Antibody Fv variants against a Chromatiaceae ATP-dependent RNA helicase

The target was an ATP-dependent RNA helicase from Chromatiaceae, or possibly a single domain of it. Its site was largely helical, mixing hydrophobic side chains with charged ones, notably arginines.

Target sequence: MRDDSIFDSDPILSRLDPQTIQQRLGTLIRAYLHTRSRIIARVVVRHIDGLCCHPGFHASPEERCVYRRLSREWRVLAELA

Starting Fv: VH: QVQLVQSGGGLVKPGGSLRLSCAASGFTFDIYLDSWIRQAPGKGLEWVSDIVSDDGRTEYADFVKGRLTISRDNVKNSMYLHMNSLRVEDTAVYYCARYDDDPTVWGQGTLVTVSA VL: EIVMTQSPGTLSLSPGETATLSCRASQMVNKKYLAWYQQRRGQAPRLLIYGGSNRYTDTPDRFRGSGSGTDFILTISRLEPEDFAVYYCQYFSSSGSTFGQGTKLEIK

Predicted starting complex, target first:
Amino acid sequence: MRDDSIFDSDPILSRLDPQTIQQRLGTLIRAYLHTRSRIIARVVVRHIDGLCCHPGFHASPEERCVYRRLSREWRVLAELA
Amino acid sequence: QVQLVQSGGGLVKPGGSLRLSCAASGFTFDIYLDSWIRQAPGKGLEWVSDIVSDDGRTEYADFVKGRLTISRDNVKNSMYLHMNSLRVEDTAVYYCARYDDDPTVWGQGTLVTVSA
Amino acid sequence: EIVMTQSPGTLSLSPGETATLSCRASQMVNKKYLAWYQQRRGQAPRLLIYGGSNRYTDTPDRFRGSGSGTDFILTISRLEPEDFAVYYCQYFSSSGSTFGQGTKLEIK
């Protein structure tokens, strides 16, 4: 049931609790707003994707769609697309 | 860029102890994973342990069985492998490595010889 | 636990030929966390490929990583004398890292 989620798991972020990732994400977003650093935006993308693929992150399809949209928007800020 | 420099190997008798050190030079911004990998003479690469930079969570290979312990000193930007109850089969070159979603950086390797 | 199995164990070829080295995972894995290493005799491992197919700094373009799911391939075209070495695949997961047992590429 959750075995196929290991396919997409971030090997570092998946060791943290989802709540810890969410806290880090909030801190990173605030840091971006102060600095406008592309490096921080790239780390924001990693944390959004890491949260969405986390085995312990229980989200509805609607919530996952929101996070995928956020990831795409932040990729523009990070210039990864 | 990060460079990893190792120290602390040597010759020790079975049942003995050693501490291996790995000092990082340079800054890693994002969350990262520090690891120990070993290679016995004539054998392949074998993962030993790793530690997360953020909260210090650790993982160990099954063969470790509590004899080898990884730790970090964030002030010194260093990691350690504390080796206890050493056995002859622990004889290997030990490498440290750092992974942060970019390509992994490796240390130069440190030989540990466990022999009577 | 994910096991990485490499084949063949030994591959004997001549310079100029193409080598095909296989790495098989015991279950579906994300190629983003798969890496390939070269180890020449008496030396430390050297990273060649990360993310399944991305060449690391100074990796010649004759080295190509490919595959997905459970089956991953390292292809080495136009073999040079320095390419005769041992090659390892590695997979990073949340519960640790796993190496294949290696493929020795030796001169025929």
């Amino acid at each position: 049931m959750r075995d196929d989620s290991i396919f997409d798991s971030d090997p570092i972020l998946s060791r943290l609790d989802p709540q810890t990732i969410q806290q880090r994400l909030g801190t990173l977003i605030r840091a971006y707003l102060h600095t406008r650093s592309r490096i921080i935006a790239r780390v924001v993308v990693r944390h959004i994707d890491g949260l969405c693929c986390h085995p312990g992150f229980h989200a509805s399809p609607e919530e996952r769609c929101v996070y995928r949209r956020l990831s795409r928007e932040w990729r523009v800020l990070a210039e990864l697309a | 860029q990060v460079q990893l420099v190792q120290s602390g190997g040597g010759l020790v008798k079975p049942g003995g102890s050693l501490r291996l050190s790995c000092a990082a030079s340079g800054f890693t911004f994002d969350i990262y994973l520090d690891s120990w990998i070993r290679q016995a003479p004539g054998k392949g690469l074998e993962w030993v342990s790793d530690i997360v930079s953020d909260d210090g969570r650790t993982e160990y290979a099954d063969f470790v069985k509590g004899r080898l312990t990884i730790s970090r000193d964030n002030v010194k930007n260093s990691m350690y492998l504390h080796m206890n109850s050493l056995r002859v089969e622990d004889t290997a070159v030990y490498y440290c490595a750092r992974y942060d979603d970019d390509p992994t950086v490796w240390g130069q390797g440190t030989l540990v010889t466990v022999s009577a | 636990e994910i096991v990485m199995t490499q084949s063949p164990g030994t591959l004997s070829l001549s310079p100029g030929e193409t080598a095909t080295l296989s790495c098989r995972a015991s279950q579906m894995v994300n190629k983003k966390y798969l890496a390939w290493y070269q180890q020449r005799r008496g030396q430390a491992p050297r990273l060649l490929i990360y993310g399944g197919s991305n060449r690391y700094t100074d990796t010649p373009d004759r080295f190509r990583g490919s595959g997905s799911g459970t089956d991953f391939i390292l292809t080495i075209s136009r073999l040079e004398p320095e390419d005769f070495a041992v090659y390892y695949c590695q997979y990073f997961s949340s519960s640790g890292s796993t190496f294949g047992q290696g493929t020795k590429l030796e001169i025929k």

Binder residues are marked HC (heavy chain) or LC (light chain) and numbered sequentially along each chain; unmarked residues belong to the target. All structures, and all verdicts on whether binding rose, fell or held steady, came from computation rather than measurement.

In the starting model, CDR-H1 lay against Ile12, Leu13, Leu16, Ile40 and Val43. Aspartates in CDR-H1 and CDR-H2 paired with Arg15, Arg24 and Arg46, while the light chain covered Phe7 to Pro11 and also reached Arg15. Each variant was made from, and compared with, the baseline, meaning the best design up to that point.

1. The variant with HC Ile31Phe and LC Ser94Asp looked like a far worse binder than the baseline in the prediction. HC Ile31, in CDR-H1, had nestled among Ile12, Leu13, Leu16 and Arg24, and the backbone of LC Ser94, in CDR-L3, had hydrogen-bonded to Arg15. The variant could not be placed reliably, and the paired edits left the cause open.

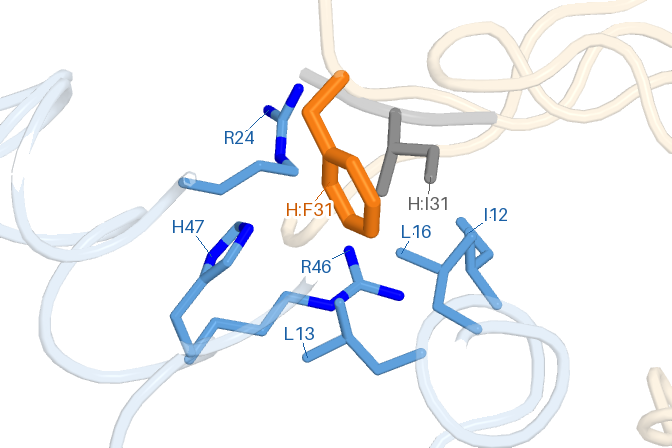
HC Ile31Phe beside Ile12, Leu13, Leu16, Arg24, Arg46 and His47, with the old side chain gray, the new one orange and target residues blue. The close-ups each come from a single predicted structure, whose polar contacts are dashed; only those that persist from model to model count as bonds in the text.

2. With HC Asp30Ala and HC Leu33Trp, the modelled hold on the target loosened greatly. In CDR-H1, HC Asp30 had formed salt bridges with Arg24 and Arg46, and HC Leu33 had rested against Ile12 and Arg15. No dependable pose emerged. Lost charge, added bulk or both could have been responsible.

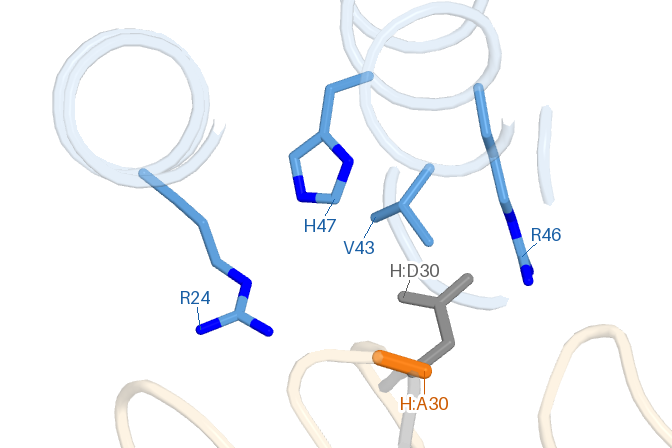
HC Asp30Ala with Arg24, Val43, Arg46 and His47.

3. Predicted affinity following HC Tyr32Phe was maintained relative to the baseline. This CDR-H1 ring only grazed Ile12, with or without its hydroxyl, which suggested that the hydroxyl contributed little. The tyrosine was kept.

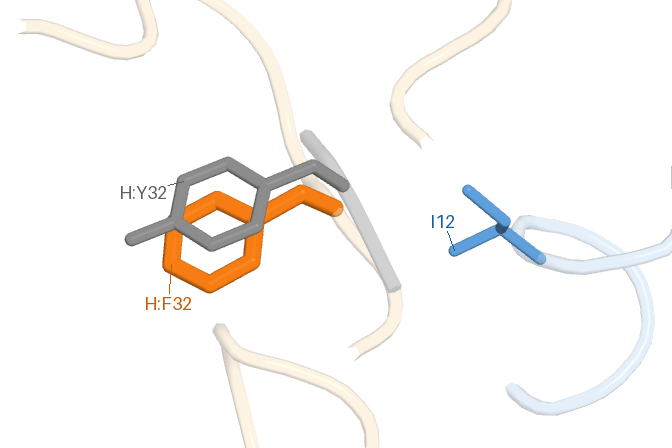
HC Tyr32Phe near Ile12.

4. The variant with HC Ile31Phe alone looked like a much poorer binder by computation. It again had no trustworthy pose, so this edit was enough to reproduce the loss in variant 1, and the effect of LC Ser94Asp remained unknown. A rigid ring was probably too large for the space isoleucine had filled among Ile12, Leu13 and Leu16.

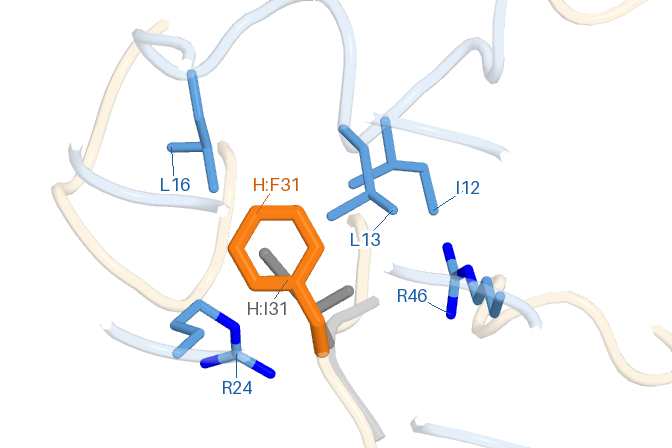
HC Ile31Phe among Ile12, Leu13, Leu16, Arg24 and Arg46.

5. With HC Asp54Ser, the predicted hold was essentially unchanged. The CDR-H2 aspartate had formed a salt bridge with Arg24, whereas serine only brushed Leu16 and Arg24, and HC Val52 lost contact with Ile12. The bridge seemed dispensable, perhaps because HC Asp30 also paired with Arg24. The baseline stood.

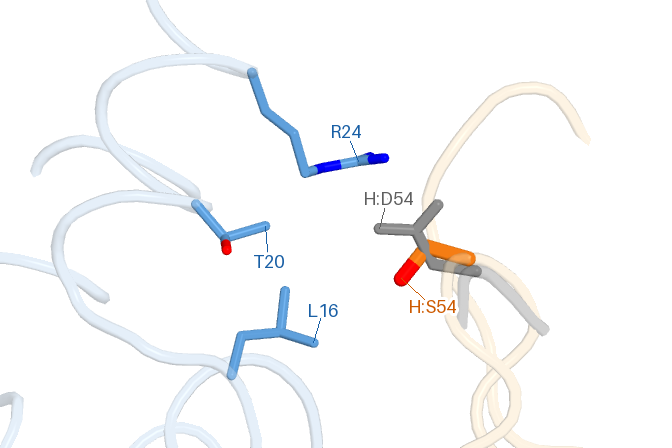
HC Asp54Ser with Leu16, Thr20 and Arg24.

6. Computed affinity after HC Arg57Lys stayed about level. Lysine preserved this CDR-H2 position's hydrogen bond to the Arg15 backbone and its salt bridge with Asp17, though not its packing against Arg15. Either long, positive side chain apparently served, and the edit was not adopted.

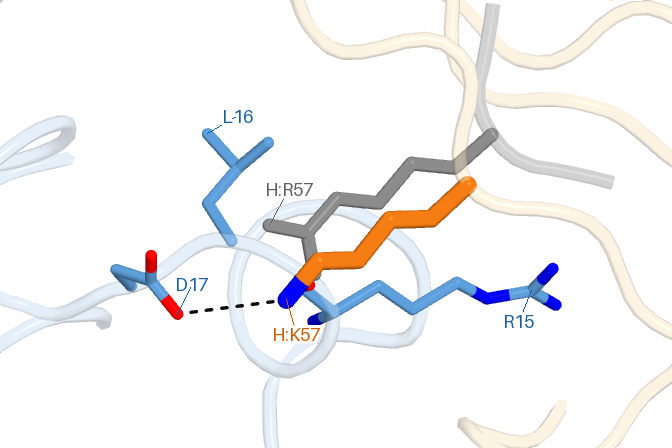
HC Arg57Lys with Arg15, Leu16 and Asp17.

7. The LC Phe92Leu variant looked like a better binder than the baseline in the model. Both side chains at this CDR-L3 position lay against Pro11, while hydrogen bonds from the HC Ile31 backbone to Arg46 and from HC Arg57 to the Arg15 backbone disappeared. The smaller leucine may have fitted the proline more comfortably, but the contacts did not explain the gain. This variant became the baseline.

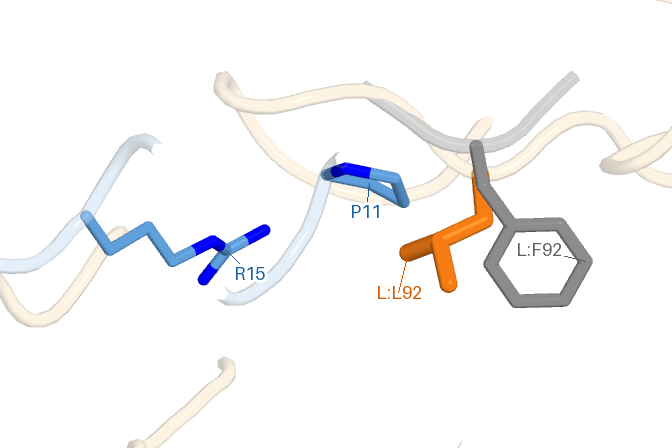
LC Phe92Leu with Pro11 and Arg15.

8. With HC Thr104Ser, the modelled hold stayed much the same. Neither residue at this CDR-H3 position made lasting contact with the target, so removing a methyl group probably mattered little. The threonine remained.

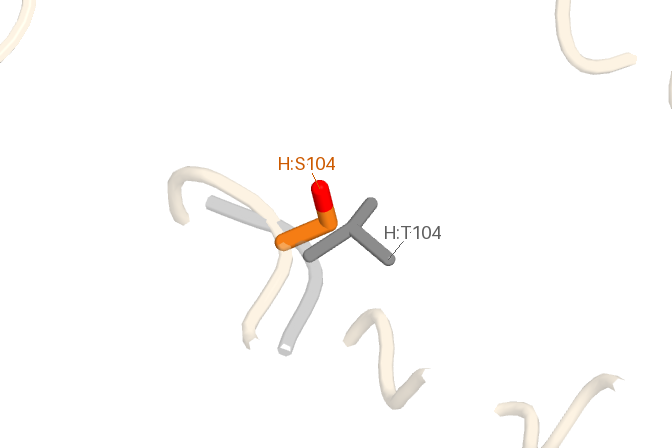
HC Thr104Ser, with no target residue close enough to be drawn.

9. Predicted affinity following HC Ile31Val was maintained. Valine still reached Ile12, Leu13 and Leu16 but no longer Arg24. Nearby, HC Asp30 gained packing against Arg46, HC Val52 against Leu16 and HC Asp54 against Arg24. A slightly shorter branched side chain seemed sufficient for this hydrophobic patch, but the baseline kept isoleucine.

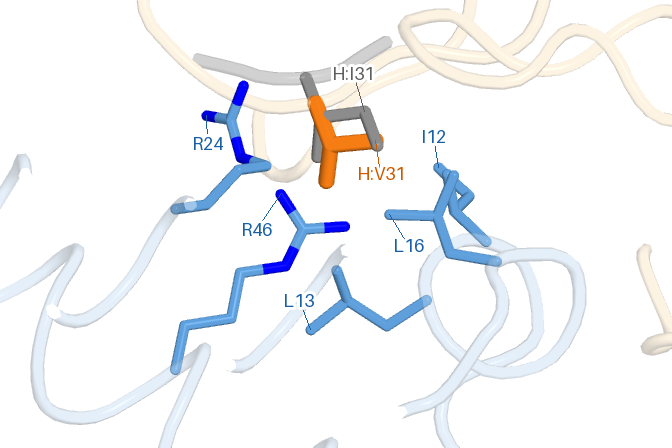
HC Ile31Val among Ile12, Leu13, Leu16, Arg24 and Arg46.

10. The HC Ile31Gly variant looked like a far weaker binder in the prediction. Packing against Ile12, Leu13, Leu16 and Arg24 vanished, with only a backbone hydrogen bond to Arg46 in its place, and HC Asp30 left Val43. New contacts from HC Asp54 and HC Arg57 did not compensate. Taken with phenylalanine and valine, this suggested that the patch needed filling by a side chain of moderate size.

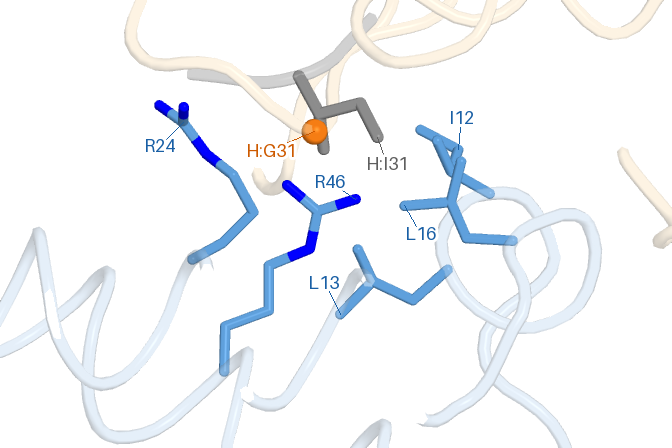
HC Ile31Gly among Ile12, Leu13, Leu16, Arg24 and Arg46.

11. With HC Asp54Met and HC Arg57Ser, the computed hold loosened sharply. Methionine lay against Thr20 and Arg24 in place of the salt bridge. HC Arg57 had hydrogen-bonded to the backbone at Ser14 and Arg15 and leaned on Arg15, which serine scarcely reached. The pose shifted, and CDR-H1 lost contacts with Val43, Leu16 and Arg15. Milder edits at each position had been tolerated, but neither of these was tested alone.

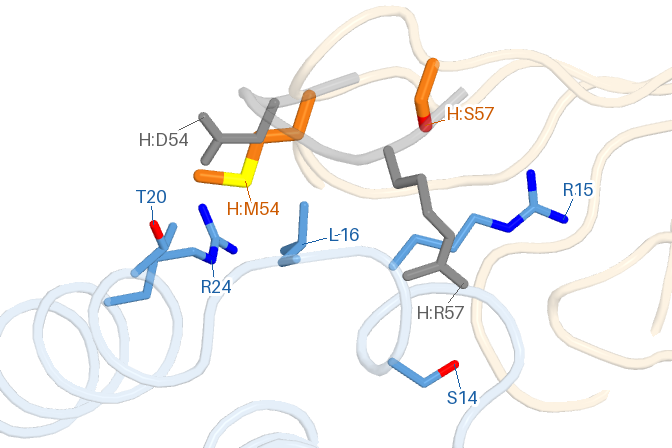
HC Asp54Met and HC Arg57Ser with Ser14, Arg15, Leu16, Thr20 and Arg24.

12. Predicted affinity following HC Asp30Ala alone decreased. Alanine gave up the salt bridges with Arg24 and Arg46 and made only glancing contact with Arg24 and Val43. HC Phe29, HC Asp54 and HC Arg57 picked up contacts, yet a negative charge between these arginines appeared hard to replace. The drop was smaller than in variant 2, though from a different baseline.

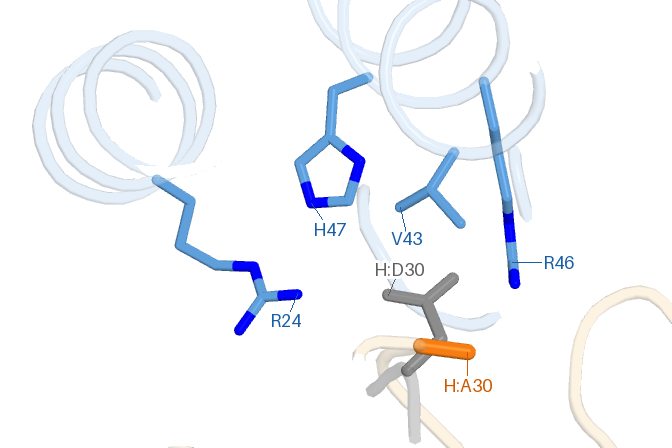
HC Asp30Ala with Arg24, Val43, Arg46 and His47.

13. The HC Val52Phe variant looked like a much worse binder by computation. The CDR-H2 valine had sat against Arg15, and the variant yielded no reliable pose. An aromatic ring plausibly crowded this arginine, which several binder residues surrounded.

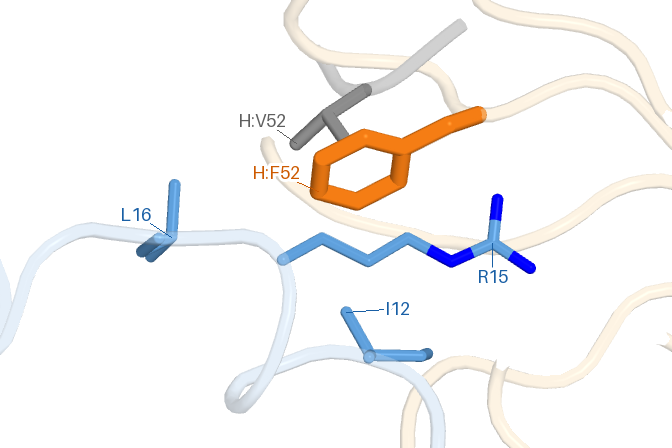
HC Val52Phe with Ile12, Arg15 and Leu16.

14. With HC Leu33Gly, the predicted hold slackened greatly. Leucine had touched both Ile12 and Arg15, and without it the complex could not be modelled with confidence. Glycine presumably left a gap there and may also have made the loop more flexible.

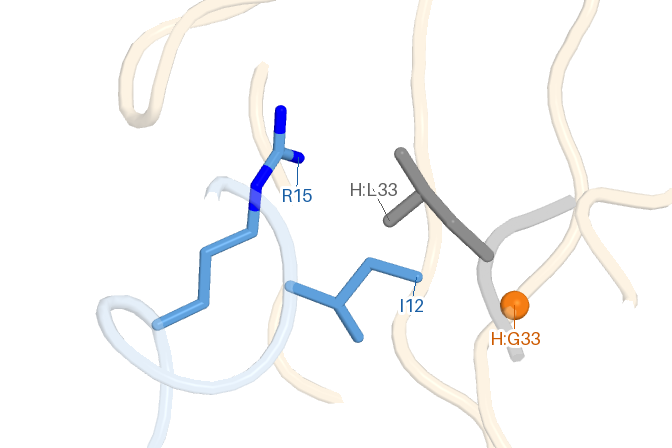
HC Leu33Gly with Ile12 and Arg15, the variant laid onto the earlier design's pose.

15. Computed affinity following HC Tyr99Arg increased over the baseline. The CDR-H3 tyrosine had rested on Ile12, which arginine only skimmed. Elsewhere, HC Asp30 lost its salt bridge with Arg24 but gained packing against Arg46, the HC Ile31 backbone bonded to Arg46 again, and HC Val52 met Leu16. The arginine showed no new target partner, so any benefit was probably indirect, through resettling of neighbouring loops. The edit was carried forward.

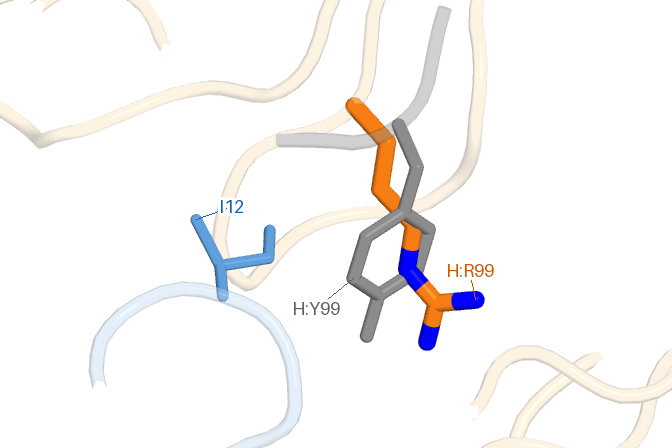
HC Tyr99Arg near Ile12.

16. The HC Asp101Gly variant looked like neither a better nor a worse binder in the model. The CDR-H3 aspartate had lain against Arg46 without forming a salt bridge. Glycine hardly reached that residue, but the HC Asp100 backbone gained a hydrogen bond to it, possibly offsetting the loss. The baseline was retained.

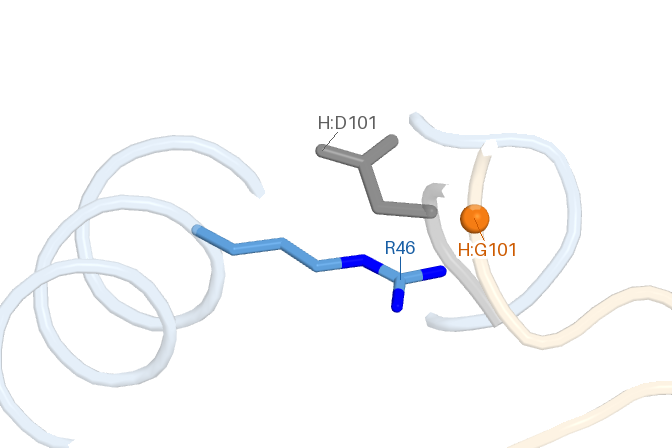
HC Asp101Gly near Arg46.

17. With HC Ile31Val and LC Ser94His, the predicted hold tightened. Valine kept Leu13, Leu16, Arg24 and the backbone bond to Arg46, but let go of Ile12 and His47, while LC Leu92 gained contact with Ile12. Histidine retained serine's backbone bond to Arg15. Valine alone had been neutral on an earlier baseline, hinting at a role for histidine or the combination, but neither edit could be credited separately. Both entered the baseline.

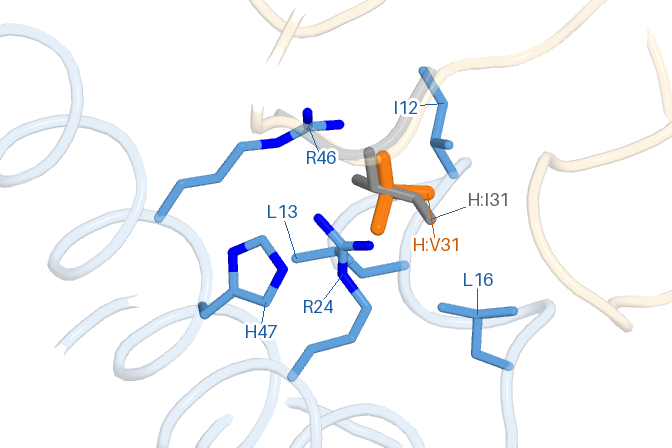
HC Ile31Val with Ile12, Leu13, Leu16, Arg24, Arg46 and His47.

18. Predicted affinity following HC Leu33Trp alone fell steeply. Leucine's contacts with Ile12 and Arg15 gave way to a complex with no credible pose, so tryptophan may also have driven much of the loss in variant 2. Since glycine had fared badly too, the position appeared to need its space filled without crowding. The leucine stayed.

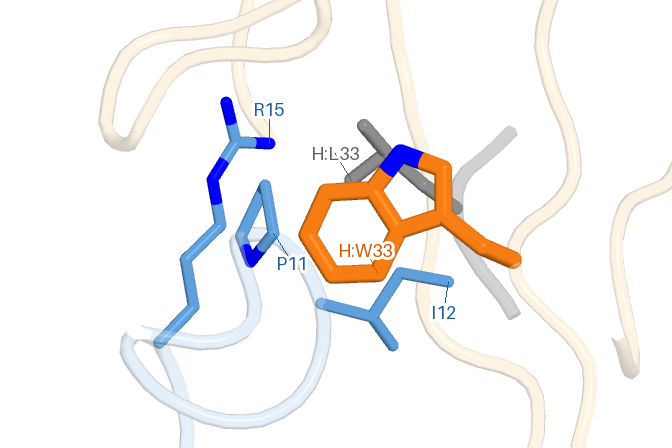
HC Leu33Trp with Pro11, Ile12 and Arg15.

The best design was variant 17, carrying HC Ile31Val, HC Tyr99Arg, LC Phe92Leu and LC Ser94His. It was predicted to bind far better than the starting Fv, although its modelled interface was only moderately confident.

Final Fv: VH: QVQLVQSGGGLVKPGGSLRLSCAASGFTFDVYLDSWIRQAPGKGLEWVSDIVSDDGRTEYADFVKGRLTISRDNVKNSMYLHMNSLRVEDTAVYYCARRDDDPTVWGQGTLVTVSA VL: EIVMTQSPGTLSLSPGETATLSCRASQMVNKKYLAWYQQRRGQAPRLLIYGGSNRYTDTPDRFRGSGSGTDFILTISRLEPEDFAVYYCQYLSHSGSTFGQGTKLEIK

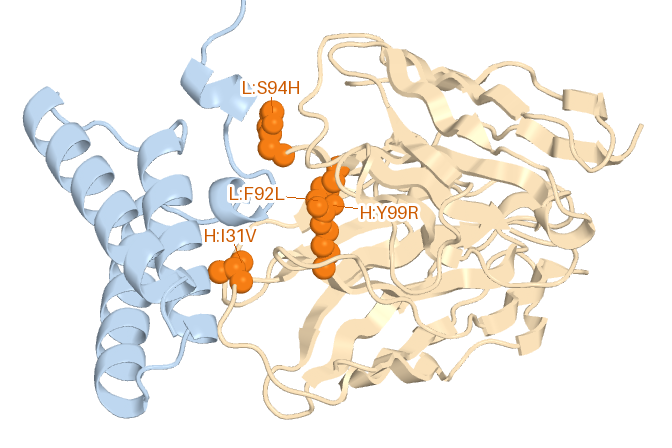
The whole final complex, with the target pale blue, the binder pale orange and side chains differing from the start as orange spheres.

Overall, the predictions favored medium-sized aliphatic side chains against Ile12, Leu13, Leu16 and the stalk of Arg15: isoleucine or valine at HC 31, leucine at HC 33 and valine at HC 52. They also preferred leucine to phenylalanine at LC 92, against Pro11. Among charged positions, they favored aspartate at HC 30, facing Arg46, and accepted arginine or lysine at HC 57, beside the Arg15 backbone. The HC Asp50 salt bridge with Arg15 was present in both the starting and final models but was never tested.

Arginine at HC 99 was favored, as was histidine at LC 94 together with valine at HC 31, though no new contact from those side chains explained why. HC 32, 54, 101 and 104 each tolerated a smaller residue. The predictions argued against bulky aromatics at HC 31, 33 or 52, glycine at HC 31 or 33, alanine at HC 30, and combining methionine at HC 54 with serine at HC 57.